# Editing a minibinder against RimM

The binder covers a patch of strands, loops and short helical stretches, where charged side chains lie among aromatic and aliphatic ones. This surface belongs to ribosome maturation factor RimM from a gammaproteobacterium.

Target sequence: MQSAITQSFVVVGRVSRPFGVKGWNHLTSFTDPPENLFQYRPWALRDERGDAADWNVVGDFSIQPKGNNMLVCFENCNSRDDADKYVNKLIGVPREVLPALDEQEHYWVDLLGVEVVNLESEHLGEVHDVAWNGAHPVLLVRDETEQDLMIPFIPEYVQKVDSRSKITVSWSRDWV

Starting binder: DEDDEDEIESALDLFRAAIELAKEQGMDELAEQIKSKREEFRSSNGKDASPYTKLMRAIYQKLLRLSN

The binder has 68 residues, arranged as three helices and a short tail. All structures and binding effects here are computed estimates, and only experiments could confirm them. Edits always refer to the binder, and each mutant is built on and compared with the template, the best design so far.

## 1. E7D+I59L

If we introduce E7D+I59L, does predicted binding go down? No, it goes up.

On binder helix 1, E7 hydrogen-bonds to target N68. The shorter D7 keeps that bond and also engages target N69, so its carboxylate may fit these amides better. On helix 3, I59 rests against target V109, which L59 only grazes. The binder also moves, and neither edit can be credited alone. Both enter the template.

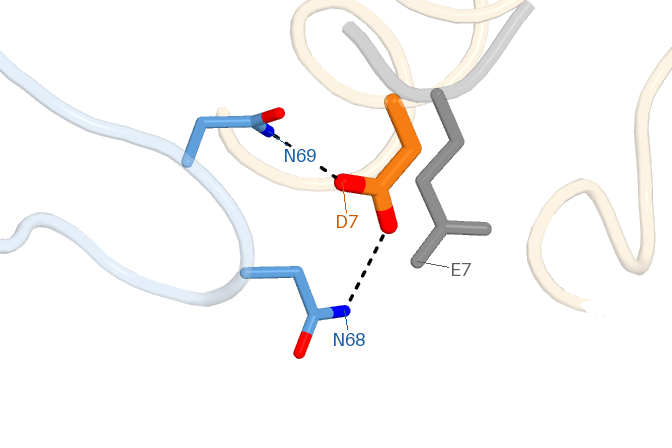
E7D beside target N68 and N69, with the old side chain gray, the new one orange and target residues blue. Throughout, dashed lines are the polar contacts of just the one model drawn; a bond that most other predictions lack is treated as absent in the text.

## 2. E9Q+R57F

Judge E9Q+R57F: does predicted binding drop? Yes, it drops sharply.

Binder E9 forms a salt bridge with target R17, which neutral glutamine cannot make. R57, on binder helix 3, hydrogen-bonds to the backbone of target S29 and T31 and lies along F30, T31, D32 and P34. Phenylalanine has no side-chain donor to replace it. Either loss could matter, and the mutant cannot be placed reliably on the target.

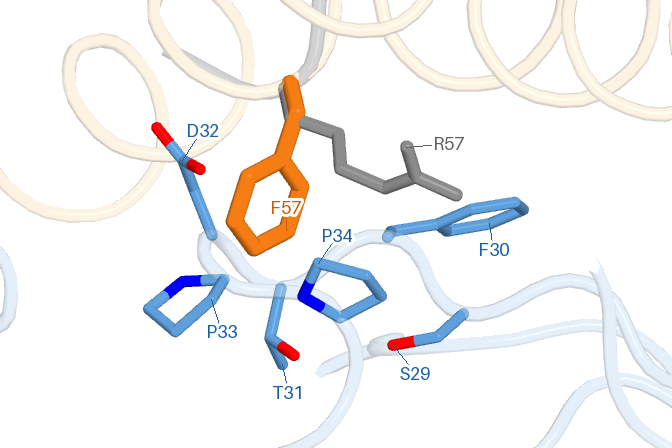
R57F near target S29 to P34, with the mutant laid onto the template's pose.

## 3. S10F+R16K+L59I

If we make S10F+R16K+L59I, do we lose predicted affinity? Yes, affinity falls.

Binder S10 hydrogen-bonds to target N69, and phenylalanine replaces its hydroxyl with a bulky ring. R16K keeps the positive charge that pairs with target E48, while L59I restores the starting residue. That makes S10F the likeliest culprit, although there is no dependable pose to check.

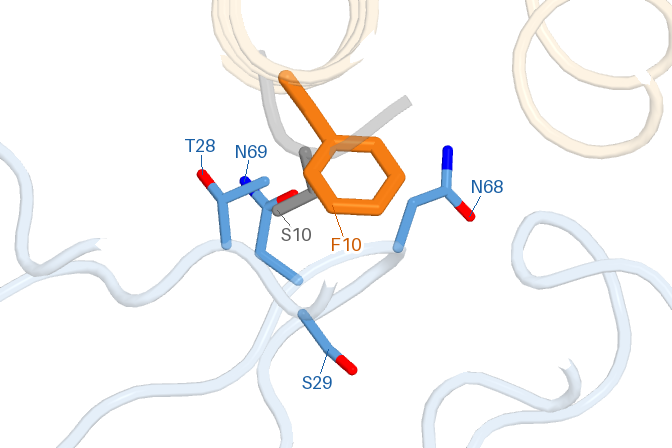
S10F near target T28, S29, N68 and N69.

## 4. D7L+S10T

Evaluate D7L+S10T: is it a better, worse or equivalent binder in the model? A worse binder.

Binder L7 touches target N68 but cannot make the aspartate's hydrogen bonds to N68 and N69. T10 keeps a hydroxyl, yet only brushes target T28 and N69. As the binder resettles, its D6 loses a salt bridge to target K66, while its K37 gains one to D129. Losing the polar links to the asparagines probably outweighs the gains.

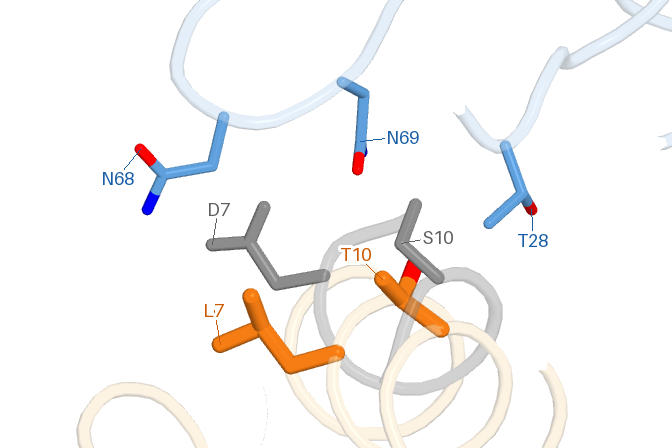
D7L+S10T near target T28, N68 and N69.

## 5. E2Q+S10N+Y52L

Is the binder predicted to bind better with E2Q+S10N+Y52L? No, worse.

Binder position 2 hardly meets the target, and position 52 has no lasting contact in either form. N10 hydrogen-bonds to target T28, whereas S10 bonds to N69. In the altered pose, binder D3 and D6 lose their salt bridges to target K66, and D7 lets go of N69. The larger residue at 10 may push helix 1 out of place.

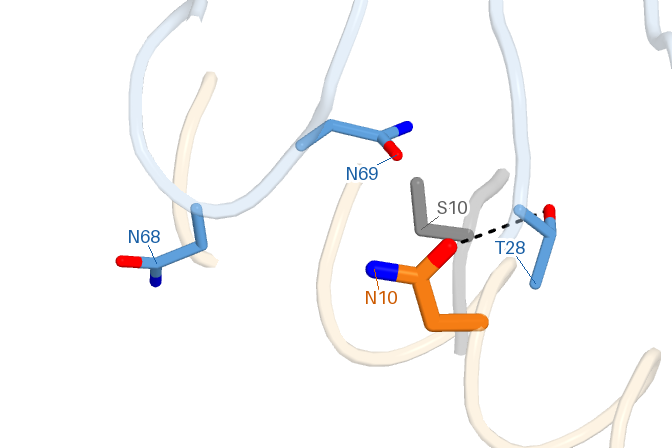
S10N near target T28, N68 and N69.

## 6. L14R+L64Q

What is the predicted effect of L14R+L64Q on binding? Strongly negative.

Binder L14 sits against the ring of target F30, where arginine would bring a charge into a nonpolar contact. Binder L64 hydrogen-bonds to target R95 through its backbone, which glutamine could also do. L14R therefore looks more disruptive, but the edits come together and no convincing pose emerges.

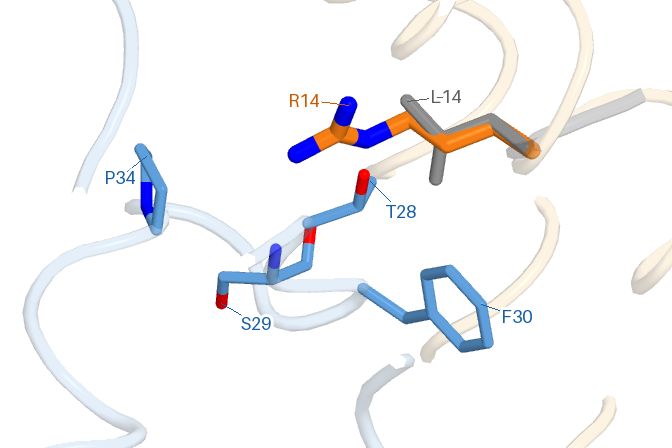
L14R near target T28, S29, F30 and P34, with the mutant laid onto the template's pose.

## 7. D6S+R57M

If we introduce D6S+R57M, does predicted binding go down? Yes, by a wide margin.

Binder D6 forms salt bridges with target R17 and K66, and serine removes that charge. Methionine is long and flexible like R57, but cannot donate its hydrogen bonds to the target backbone at S29 and T31. Polar anchors on separate helices go at once, which may explain why the placement becomes uncertain.

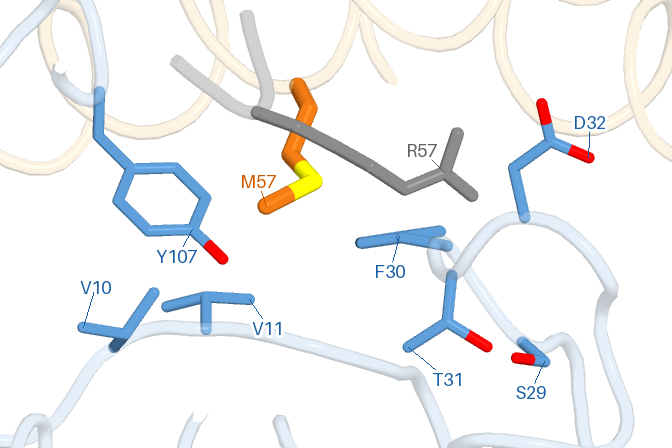
R57M near target V10, V11, S29 to D32 and Y107.

## 8. N45G+K62R

Judge N45G+K62R: does predicted binding drop? No, it climbs.

Binder position 45 lies in a loop with no stable target contact. On helix 3, K62 pairs with target D110. In a new pose, R62 pairs with target E105, lies against W108 and makes a backbone-to-backbone hydrogen bond with it. Binder M27 also gains contact with target W108 and V109. Arginine suits an acid beside an aromatic ring, though glycine could help indirectly. Both edits join the template.

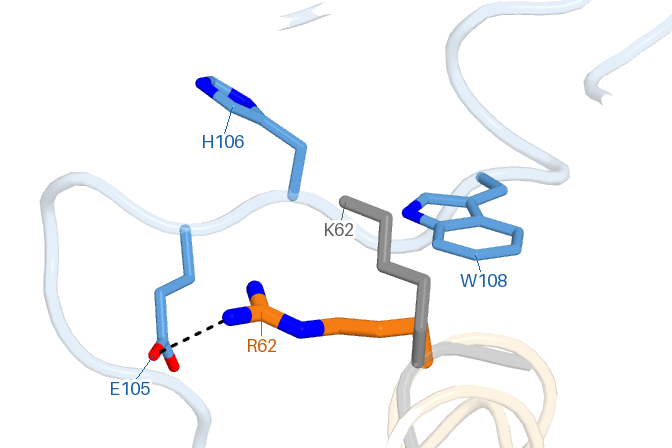
K62R near target E105, H106 and W108, with the old binder laid onto the new pose.

## 9. R62N+L64Q

If we make R62N+L64Q, do we lose predicted affinity? Yes, we lose some.

Binder N62 still touches target W108, but the backbone bond and the salt bridge to E105 are gone. Q64 touches target V10, as L64 does. Next door, binder R65 loses its links to target R95, V109 and D110. The end of helix 3 seems less well held without the arginine at 62, though L64Q may contribute.

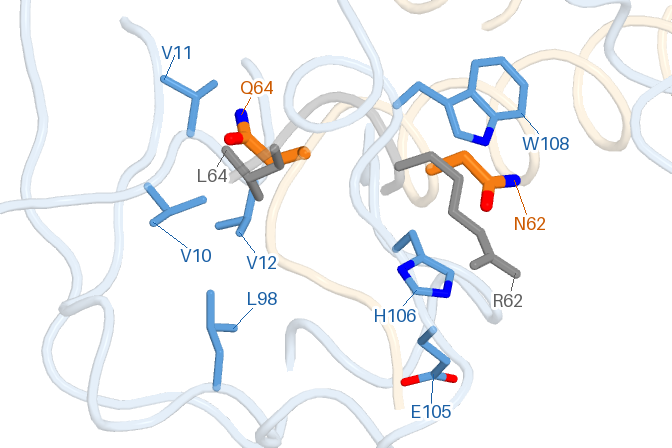
R62N+L64Q near target V10 to V12, E105, H106 and W108.

## 10. M27V+S67T

Evaluate M27V+S67T: better, worse or equivalent in the model? Worse.

From a binder loop, M27 reaches a hydrophobic patch formed by target W108, V109 and L112. The shorter V27 keeps no regular contact, and neighboring binder residues lose theirs as the pose changes. In the tail, T67 gains a hydrogen bond to target R95, apparently too little to compensate.

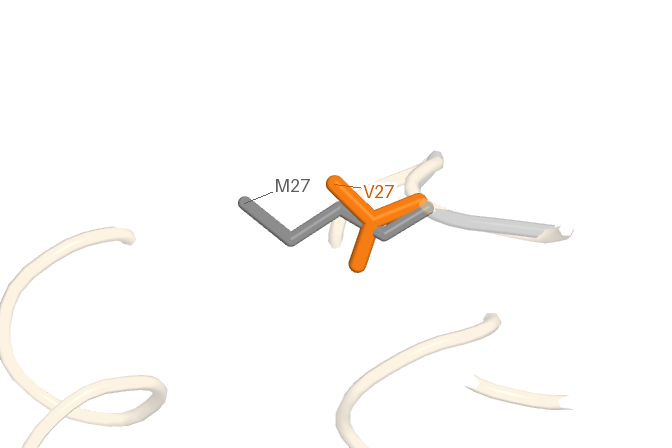
M27V with the old binder laid onto the new pose and no target residue close enough to draw.

## 11. S50E+T53A

Does S50E+T53A give better predicted binding? No, it gives worse.

Neither S50 nor T53, early in binder helix 3, has a consistent target contact. E50 now touches target N68, while A53 stays clear. The binder moves, and its Q25 and M27 lose contacts around target W108 and V109. That may be the cost, but the contacts do not show why these edits cause it.

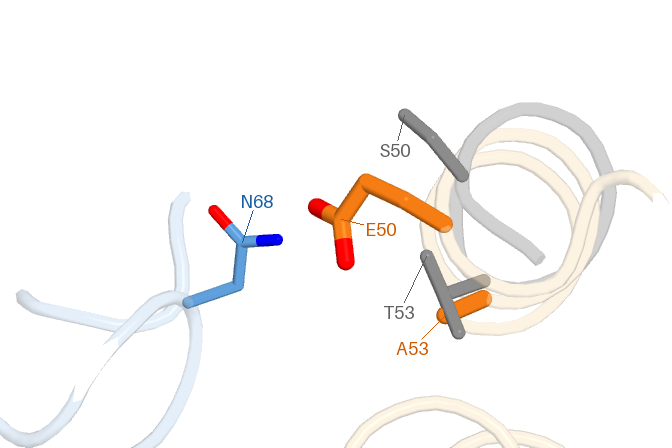
S50E+T53A near target N68, with the old binder laid onto the new pose.

## 12. M27H+D28Y+R57M

What does M27H+D28Y+R57M do to predicted binding? The effect is heavily negative.

Histidine puts a polar ring where binder M27 meets the target's hydrophobic patch, and tyrosine replaces an aspartate that only skims target D129. R57M again removes the donor to the backbone of target S29. With no trustworthy pose, blame cannot be divided, although R57M is shared with the similarly poor mutant 7.

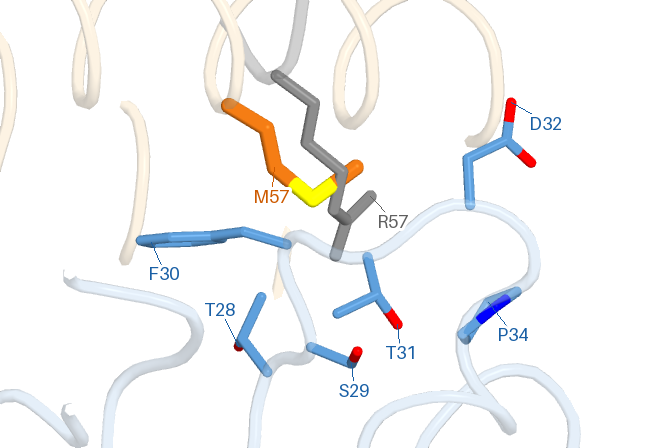
R57M near target T28 to D32 and P34.

## 13. D28S+Y60W+N68D

If we introduce D28S+Y60W+N68D, does predicted binding go down? Yes, it drops.

Binder Y60 rests on target F30 and hydrogen-bonds to the backbone of V11. W60 touches both but loses that bond, suggesting that the tyrosine hydroxyl is worth more than a larger ring. Binder S28 gains a backbone hydrogen bond to target D129, and D68 makes only glancing contact with target R95. Either edit could also affect the result.

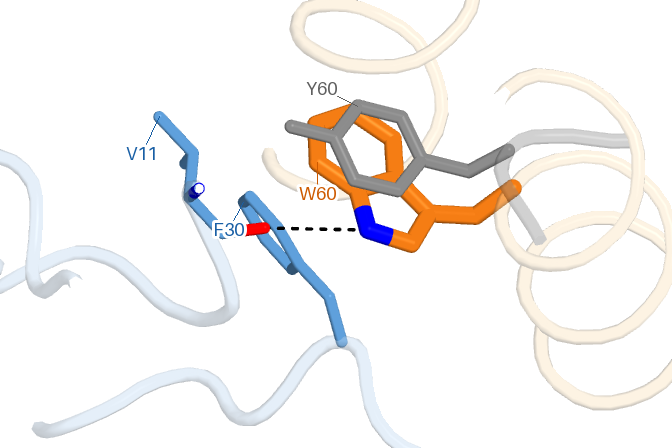
Y60W beside target V11 and F30.

## 14. S50E+L55E

Judge S50E+L55E: does predicted binding drop? No, it rises.

Binder L55 gives up its contact with target W132, and neither new glutamate has a steady partner. The binder repositions, with its D13 gaining a hydrogen bond to target S16 and its M27 leaving target V109 and L112. These contacts do not readily explain the gain. S50E also appears in the weaker mutant 11, which hints that L55E or the combination matters. Both edits pass into the template.

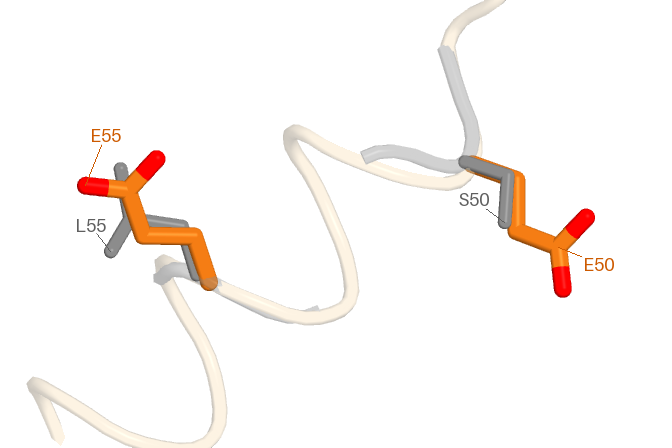
S50E+L55E with the old binder laid onto the new pose and no target residue close enough to draw.

## 15. E9M+R57Q+L66K

If we make E9M+R57Q+L66K, do we lose predicted affinity? Yes, it falls.

In the template, binder L66 nestles among target W108, L111, P137 and F153, and its backbone bonds to that of H106. Charged K66 leaves this nonpolar pocket and merely grazes target R95. Binder M9 touches target R17 without the salt bridge. Q57 preserves the hydrogen bond to the backbone of target S29, so the vacated pocket and lost charge pair are the likelier causes.

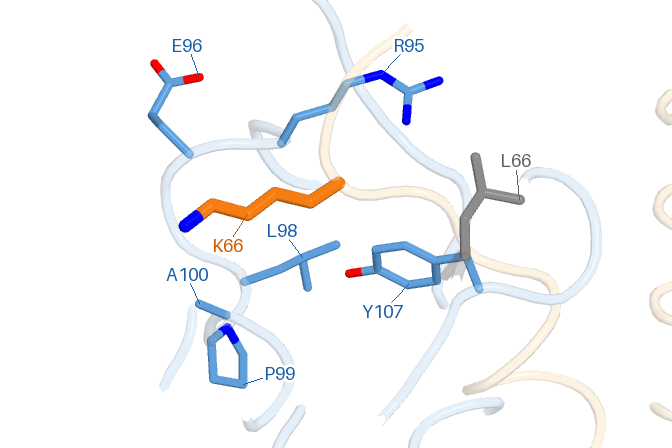
L66K near target R95, E96, L98 to A100 and Y107, with the old binder laid onto the new pose.

## 16. Q25M+L66Y

Evaluate Q25M+L66Y: better, worse or equivalent in the model? A worse binder.

Binder M25 touches target W108 just as Q25 does. Y66 lies against target L101, E105 and W108, hydrogen-bonding to E105, and its backbone partner changes from H106 to W108. It no longer meets L111, P137 or F153. Tyrosine may be too large or polar for the pocket that leucine fills.

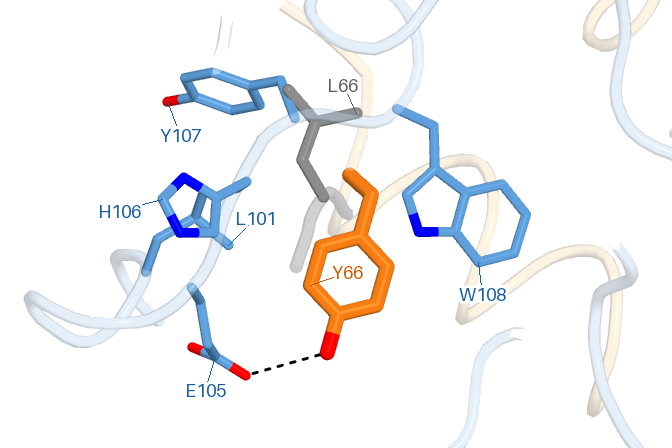
L66Y near target L101 and E105 to W108, with the old binder laid onto the new pose.

## 17. E9D+Q25R+N68Q

Is the binder predicted to bind better with E9D+Q25R+N68Q? Yes, better.

Binder D9 keeps the salt bridge to target R17, and R25 keeps the contact with target W108. At the binder's tip, N68 touches target F153 and shares a backbone bond with Q104. The longer Q68 trades that bond for one to the backbone of target V158, and spreads across F153, I154, P155 and V158. This extra reach plausibly helps, though it is not tested alone. All three edits enter the template.

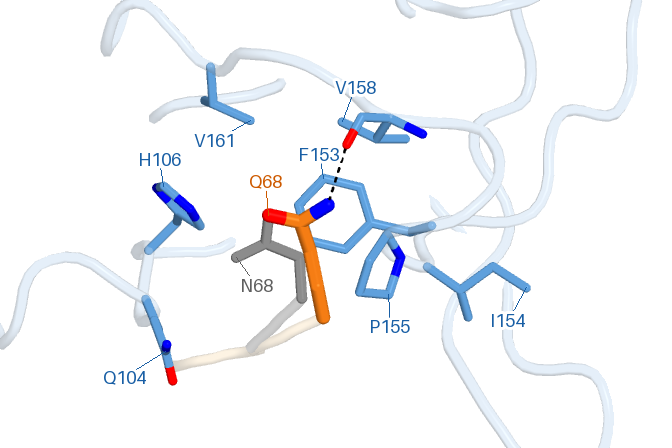
N68Q near target Q104, H106, F153 to P155 and V158.

## 18. E5D+R57W

What is the predicted effect of E5D+R57W on binding? Sharply negative.

Binder position 5 scarcely reaches target R17 in either form. W57 lies along target F30 to D32 and hydrogen-bonds to the backbone of T31, but loses the arginine's contacts with S29 and P34. Binder D7 also loses its bond to target N68. The rigid, uncharged indole seems a poor substitute for arginine, despite new contacts between the binder and target D32.

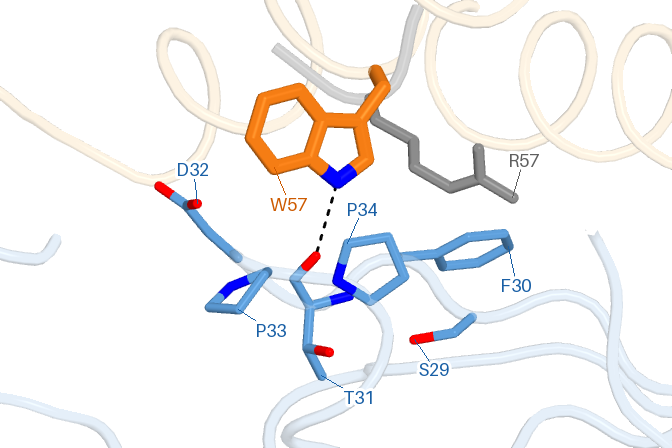
R57W near target S29 to P34.

## What RimM asks of a binder

Mutant 17 is the best design overall, carrying E7D+E9D+Q25R+N45G+S50E+L55E+I59L+K62R+N68Q. It is predicted to bind far better than the starting design, with a confidently modelled interface.

Final binder: DEDDEDDIDSALDLFRAAIELAKERGMDELAEQIKSKREEFRSSGGKDAEPYTKEMRALYQRLLRLSQ

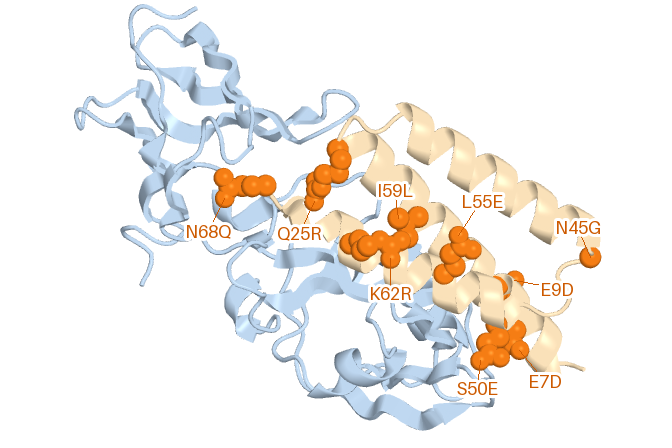
The final complex, with the target pale blue, the binder pale orange and side chains that differ from the start as orange spheres.

Because every mutant combines edits, preferences at single positions are inferences. Along binder helix 1, the predictions favor acids at 3, 6, 9 and 13, facing target K66, R17 and R14. They also favor aspartate at 7 and a small serine at 10 for target N68 and N69, and leucine at 14 against target F30. In the following loop, methionine at 27 offers nonpolar reach, finally meeting target W132.

On binder helix 3, they favor arginine at 57 and tyrosine at 60, both hydrogen-bonding to the target backbone. Arginine at 62 accompanies a gain, although it is not among the final contacts. The tail does best with its backbone paired along target H106 to W108, leucine at 66 in the nonpolar pocket and glutamine at 68 reaching target F153 to V158.

The predictions argue against stripping acids from helix 1, enlarging binder position 10, putting charge at 14 or 66, and placing tyrosine at 66. Above all, they disfavor hydrophobic or aromatic replacements for binder R57, since every mutant carrying one is predicted to bind far worse.